A tryptophan in a surface loop is the most distinctive residue of this site on an SCP domain-containing protein from Oryza. It lies near a helix and a short stretch of strand, and an 80-residue minibinder is modelled across all three elements. All structures and binding outcomes described here come from computation, and none has been measured.

Target sequence: MAALAMIMGMATTTTAAQQQRFSAREKAEFVQLHNKARAAVGVGPVAWSDVLAAKALEHASYCQKQHIQGQYGENLWWSYGAGTTGTPADAMSYWLAEKAKYYYDSNYCSAGELGCAHYTQVVWRRTAYVGCARVTCNRNGIGTMIACNYFPRGNMKNERPY

Starting binder sequence: MEEEFEFVKELSFEELKKILKKLGIPNVKEAIKLFELAETILPNGDSIFLAIDVKDKMLLFEIKNEGGKIVYKLYKEPKK

This is the structural model for those sequences.
Amino acid sequence: MAALAMIMGMATTTTAAQQQRFSAREKAEFVQLHNKARAAVGVGPVAWSDVLAAKALEHASYCQKQHIQGQYGENLWWSYGAGTTGTPADAMSYWLAEKAKYYYDSNYCSAGELGCAHYTQVVWRRTAYVGCARVTCNRNGIGTMIACNYFPRGNMKNERPY
Amino acid sequence: MEEEFEFVKELSFEELKKILKKLGIPNVKEAIKLFELAETILPNGDSIFLAIDVKDKMLLFEIKNEGGKIVYKLYKEPKK
Repeated sequence: MAALAMIMGMATTTTAAQQQRFSAREKAEFVQLHNKARAAVGVGPVAWSDVLAAKALEHASYCQKQHIQGQYGENLWWSYGAGTTGTPADAMSYWLAEKAKYYYDSNYCSAGELGCAHYTQVVWRRTAYVGCARVTCNRNGIGTMIACNYFPRGNMKNERPY
Repeated sequence: MEEEFEFVKELSFEELKKILKKLGIPNVKEAIKLFELAETILPNGDSIFLAIDVKDKMLLFEIKNEGGKIVYKLYKEPKK
């Protein structure tokens, strides 16, 4: 639901991004889905961090389809069109689909250098913590934005995910 | 956590380790290391948790900093 804007002569108002809090069940599902994918490639589990979730909320609230470069790894997912939403499974299935294009022996992605980066972040061996946020955007072609932040960040140049 | 998962009990760290090993989870040593690391970085009032599927239900192992003391809590998925 777009926020009610002041009418008649106000400067343009933007609809503020609103957090759609993940329930405890949804947070657990994010962790479980990460750890299922990680176990499949022999890496240790990640744990949920509310500190990282708060960082993810900051970026998701921009409602833009671009990553913020910084000290945390980041995966983004968004739904198209106002009023649409998303689940942990929606985001995770989208990110994990990149595994099909990732060739482990050569550390190569057939979809281009960054085309497997969501998957490789999910399974990044040294990453220990994840935190995610979901916001209602209803702008910039986005209904719902989901961001996950990771620490230590993955996808380091010249390193293998596992 | 308590809103959607049923609190089972508070654990000692040794009990936590025994349970994780008995569950036979993949990479149990790395899971234990996550909890050891949390003791050094976890702000007061904050939690981290690990979610594990056992059979057809989910268990949560939470580490929480309660007033400067690190506690370990086990929760389970409510019955449906």

In the starting design, which serves as the first lead, binder Phe49 pairs its backbone with that of the tryptophan, target Trp48. The rest of the binder's second strand lies against the neighbouring target helix and loop, while its second helix reaches target Pro45 and Tyr129. Each variant is built on the current lead and compared with it.

## Glu77Lys

With Glu77Lys in place, predicted binding falls sharply. Binder Glu77, in a loop near the C-terminus, forms a salt bridge with target Arg25, whereas the lysine variant cannot be placed reliably on the target. Reversing the charge probably turns an attraction into a repulsion. Glu77 is retained.

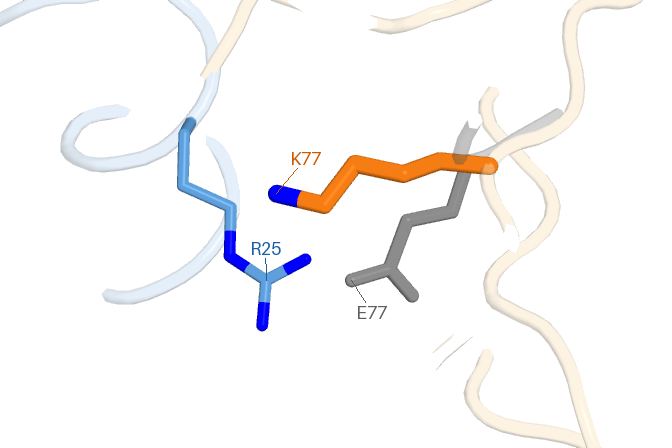
Glu77Lys is overlaid on the earlier pose beside target Arg25, with the old side chain in gray, the new one in orange and the target in blue. In every panel, a dashed line is a polar contact in that particular model; the text follows the consensus of the predictions, so the two can differ.

## Glu4Asp

If Glu4Asp is made, binding is likely to be better. In the binder's N-terminal loop, either acid rests against target Ala24 and Arg25 and hydrogen-bonds to their backbone. The unchanged contacts do not explain the gain, although a shorter side chain may lose less freedom on binding. This variant becomes the current lead.

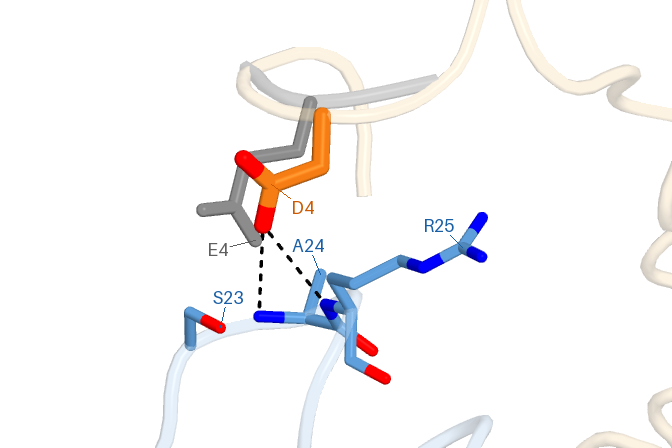
Glu4Asp is shown with target Ser23, Ala24 and Arg25.

## Ala51Asp

The Ala51Asp variant is predicted to be a much worse binder than the current lead. Binder Ala51, on the second strand, sits against Ala28 and Val31 of the target helix, and with aspartate no dependable complex emerges. A carboxylate would presumably give up its water here without finding a polar partner. Alanine stays.

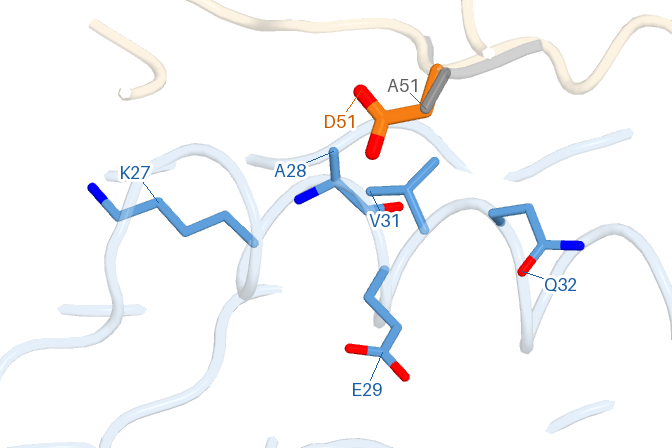
Ala51Asp is overlaid on the earlier pose near target Ala28, Val31 and Gln32.

## Asp4Ser

For Asp4Ser, modelled binding deteriorates greatly. Binder Asp4 hydrogen-bonds to the backbone of target Ala24 and Arg25, but the serine variant has no well-defined binding mode. Since both acids work here, negative charge may be what matters, as it suits the exposed amides at the start of a helix. Asp4 is kept.

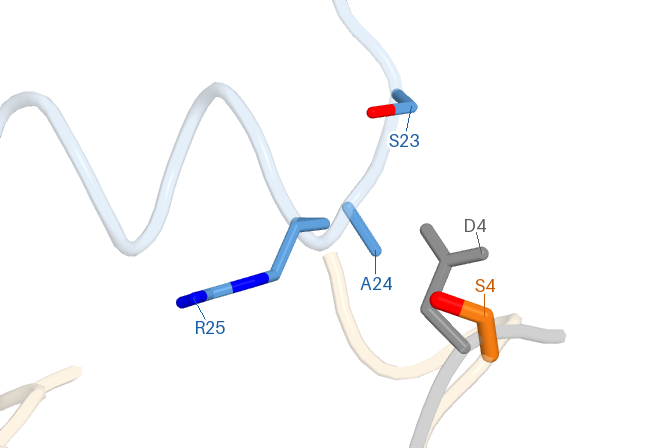
Asp4Ser is shown beside target Ser23, Ala24 and Arg25.

## Leu50Val

The model suggests that Leu50Val leaves affinity far lower than before. From the second strand, binder Leu50 touches target Pro45 and Ala47; with valine, the binder's placement becomes uncertain. Valine is also hydrophobic, but may be too short to fill the space against this loop. The lead keeps leucine.

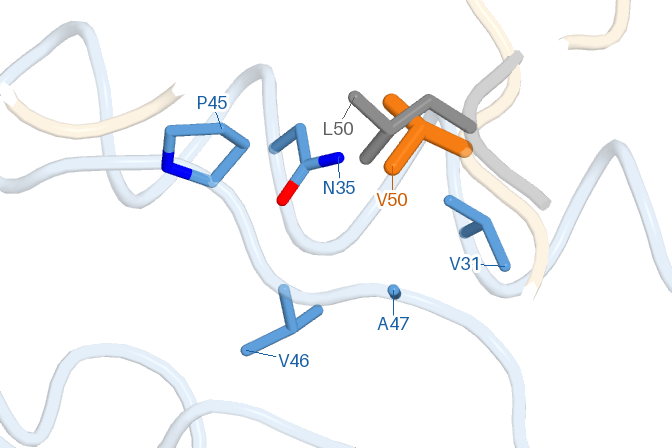
Leu50Val is shown near target Pro45, Val46 and Ala47.

## Met58Tyr

With Met58Tyr in place, computed binding rises. On the binder's third strand, methionine contacts target Ala28 and Gln32, and tyrosine extends this patch to Arg25. Its broad ring plausibly covers more of the helix face.

The binder's N-terminus also shifts: Met1 settles against target Lys27, Ala28 and Trp48, while Asp4 loses its backbone hydrogen bonds and its contact with Ala24. The gain may therefore not be purely local. Tyr58 joins Asp4 in the lead.

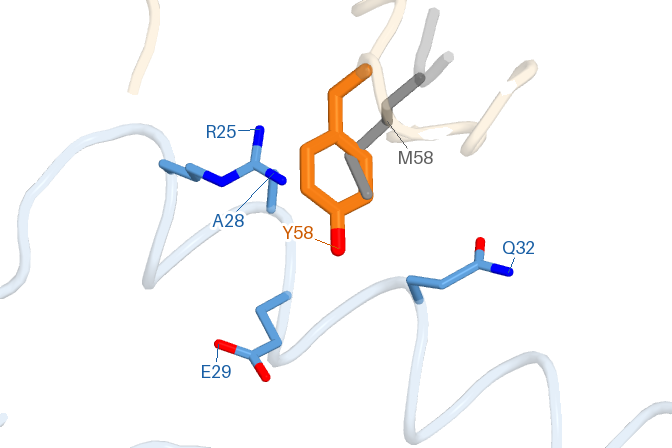
Met58Tyr is shown against target Arg25, Ala28, Glu29 and Gln32.

## Glu2Asp

If Glu2Asp is made, binding is likely to be comparable. Binder Glu2, in the N-terminal loop, has no persistent partner, whereas aspartate touches target Ala24. Binder Asp4 regains its backbone hydrogen bonds and adds one to target Ser23, but the Met1 contacts disappear. The two arrangements seem about equally favourable, and the mutation is not carried forward.

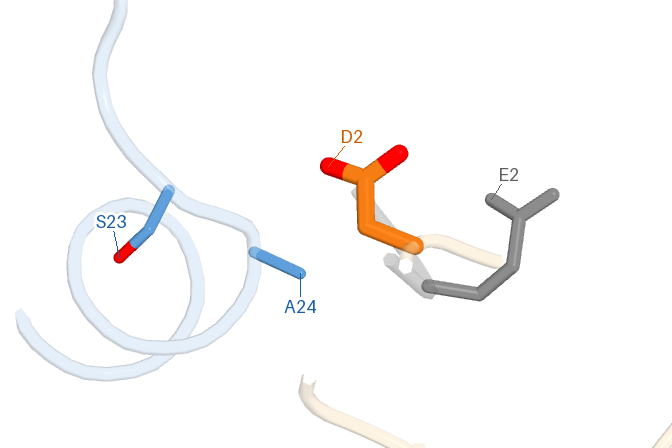
Glu2Asp is shown near target Ser23 and Ala24, with the old binder overlaid on the new pose.

## Ala51Leu

The Ala51Leu variant is expected to bind far more weakly than the current lead. Alanine fits against target Ala28 and Val31, while leucine yields no trustworthy complex. Because a hydrophobic replacement fares as poorly as aspartate, lack of room is the simplest explanation for both. Ala51 remains.

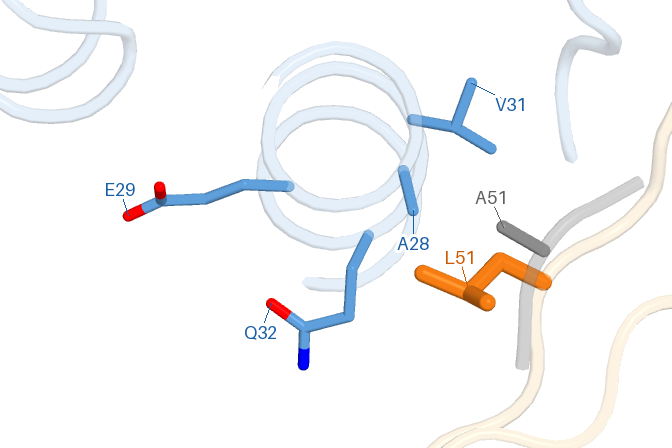
Ala51Leu is shown facing target Ala28, Val31 and Gln32.

## Phe5Val

For Phe5Val, predicted binding drops steeply. Binder Phe5, in the N-terminal loop, leans on target Ala24, and the valine variant finds no convincing position on the target. So modest a contact hardly accounts for the loss; the ring may also support the loop that presents Asp4. Phenylalanine is retained.

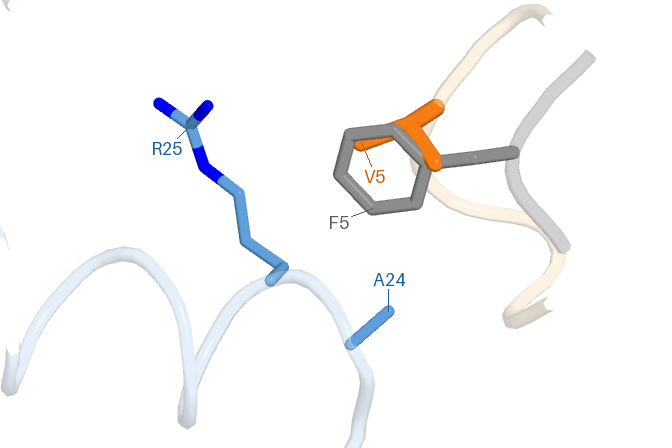
Phe5Val is shown beside target Ala24 and Arg25.

## Leu50Val with Tyr58

The model suggests that Leu50Val, now made in the lead containing Tyr58, again leaves affinity much lower. This time the complex can be interpreted: leucine reaches target Pro45, whereas valine touches Ala47 instead. This supports the inference that the position needs leucine's reach, and Leu50 stays.

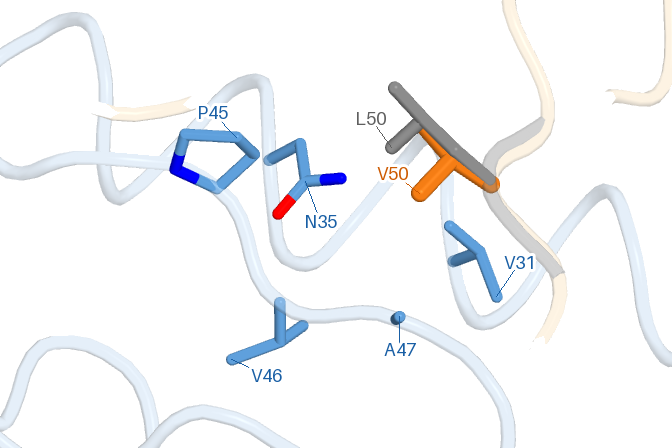
Leu50Val is shown with target Val31, Pro45 and Ala47.

## Asp56Lys

With Asp56Lys in place, predicted binding stays level. Binder Asp56, in a loop, only grazes target Arg25, and lysine makes no lasting contact. Elsewhere the Met1 contacts give way to those of binder Phe5, Ile48 and Phe49 with target Arg25, Trp48 and Lys27, respectively. Unlike position 77, this one seems too peripheral for charge reversal to matter. The lead is unchanged.

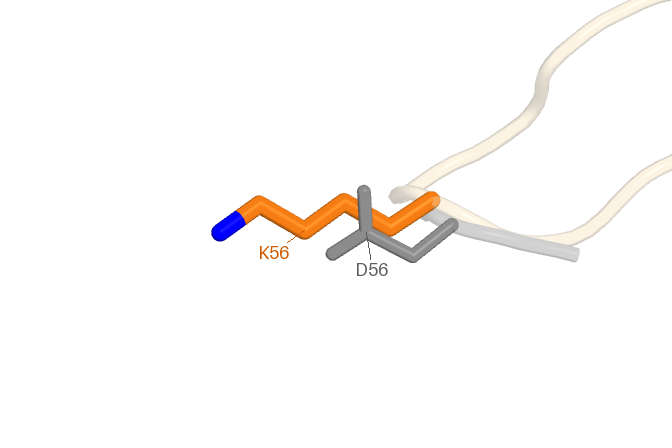
Asp56Lys is shown with no target residue near enough to be drawn.

## Leu34Lys

If Leu34Lys is made, binding is likely to be poorer. Leu34, on the binder's second helix, nestles against target Ala47, Ala128 and Tyr129. Lysine keeps only Ala128 of these and hydrogen-bonds to the backbone of target Pro45 and Thr127, but brings its positive charge close to target Arg38.

Binder Glu30 gains a salt bridge with target Arg125 and a hydrogen bond to the Gly44 backbone, and binder Asp46 meets target Val51. These additions apparently cannot offset the repulsion and lost hydrophobic contact. Leucine is kept.

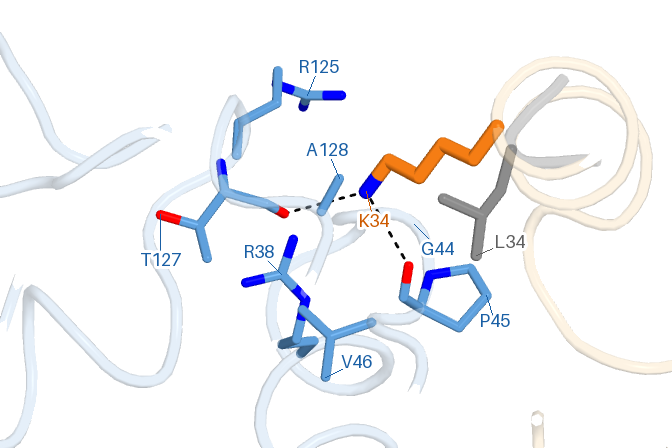
Leu34Lys is shown among target Arg38, Pro45, Thr127 and Ala128.

## Ala38Ser

The Ala38Ser variant is predicted to be a much better binder than the current lead. Ala38, on the binder's second helix, merely brushes target Tyr129, while serine hydrogen-bonds to it. The hydroxyl probably supplies a polar partner at little cost in bulk. Meanwhile, binder Asp4 recovers its contact and backbone hydrogen bond with target Ala24, Phe5 meets target Arg25, and Met1 lets go. Ser38 enters the lead.

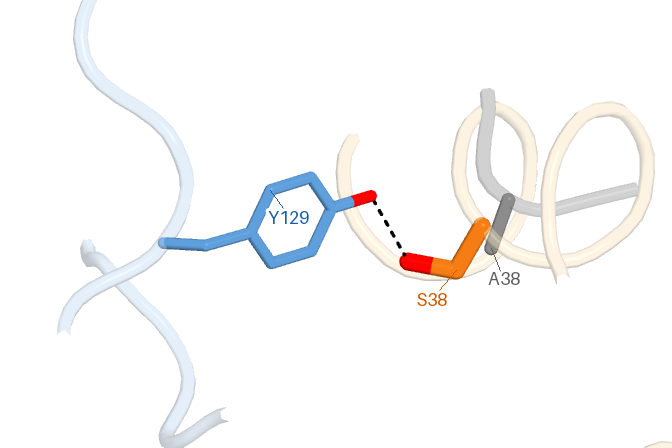
Ala38Ser is shown next to target Tyr129.

## Glu30Gly

For Glu30Gly, modelled binding holds steady. Glu30, on the binder's second helix, lies against target Gly44. Glycine only skims target Pro45, and neighbouring binder Ala31 loses its contact with that proline. The glutamate side chain appears to contribute little, but removing it brings no advantage, so it stays.

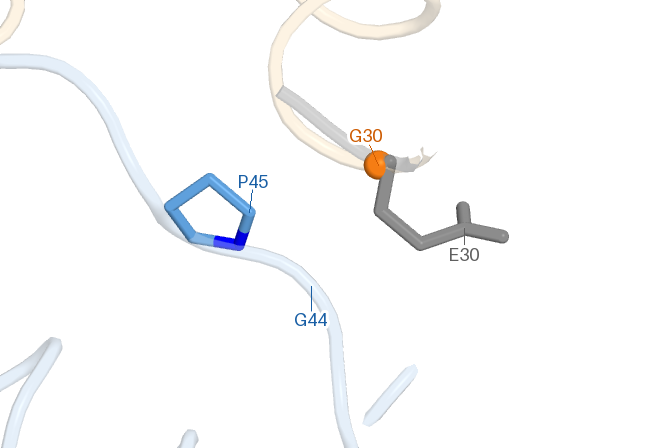
Glu30Gly is shown near target Gly44 and Pro45.

## Leu37Ile

The model suggests that Leu37Ile leaves affinity about where it was. On the same binder helix, leucine makes glancing contact with target Ala128 and Tyr129, and isoleucine with Tyr129 alone. Binder Asp4 also gains a hydrogen bond to target Ser23. Side-chain shape seems unimportant at so loose a contact, and the mutation is not adopted.

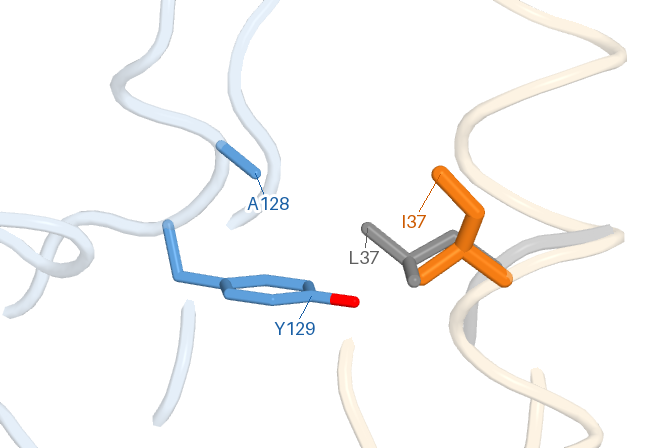
Leu37Ile is shown beside target Ala128 and Tyr129.

## Ala31Arg

With Ala31Arg in place, predicted binding falls a long way. Either residue on the binder's second helix touches target Pro45, but with arginine the surrounding contacts come apart. Binder Pro26 leaves target Ala39, Asn27 loses its hydrogen bond to the target Val43 backbone, and Leu50 separates from Pro45. The long, charged side chain probably pushes the binder away from this loop. Ala31 is retained.

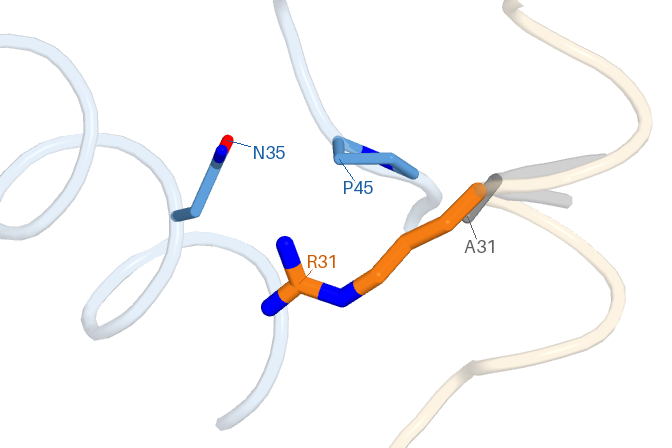
Ala31Arg is shown with target Asn35 and Pro45.

## What the target wants

The best design overall is Glu4Asp + Ala38Ser + Met58Tyr. Its interface is modelled with confidence, and it is predicted to bind far better than the starting design.

Final binder sequence: MEEDFEFVKELSFEELKKILKKLGIPNVKEAIKLFELSETILPNGDSIFLAIDVKDKYLLFEIKNEGGKIVYKLYKEPKK

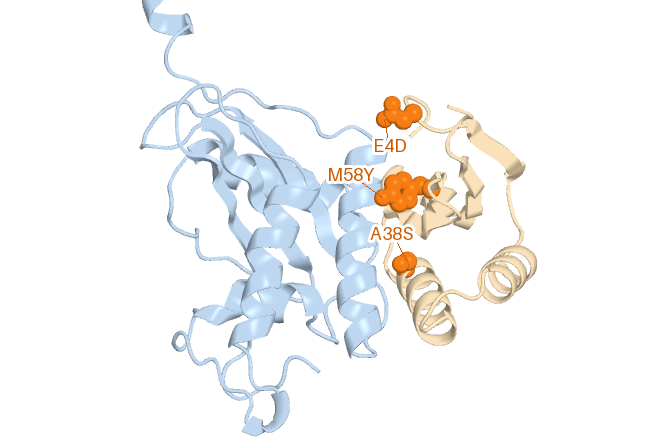
The final complex shows the target in pale blue and the binder in pale orange, with side chains that differ from the start as orange spheres.

Along the target helix, the predictions favour a binder with Glu77 opposite Arg25, an acid at position 4 (preferably aspartate) near Ala24, and phenylalanine beside it at position 5. They also favour a small alanine at 51 against target Ala28 and Val31, and a broad tyrosine at 58 spanning target Arg25 to Gln32. Binder Phe49, paired with target Trp48, and its neighbour Ile48 sit at the centre of the modelled interface, although neither is tested by mutation.

Around target Pro45 and Tyr129, the predictions favour leucines at binder positions 34 and 50, alanine at 31, and a serine at 38 that hydrogen-bonds to the tyrosine. Positions 2, 30, 37 and 56 tolerate the substitutions tried. The changes to avoid, on these predictions, are positive charge at 34 or 77, added bulk or charge at 31 or 51, loss of the acid at 4, and smaller hydrophobic side chains at 5 or 50.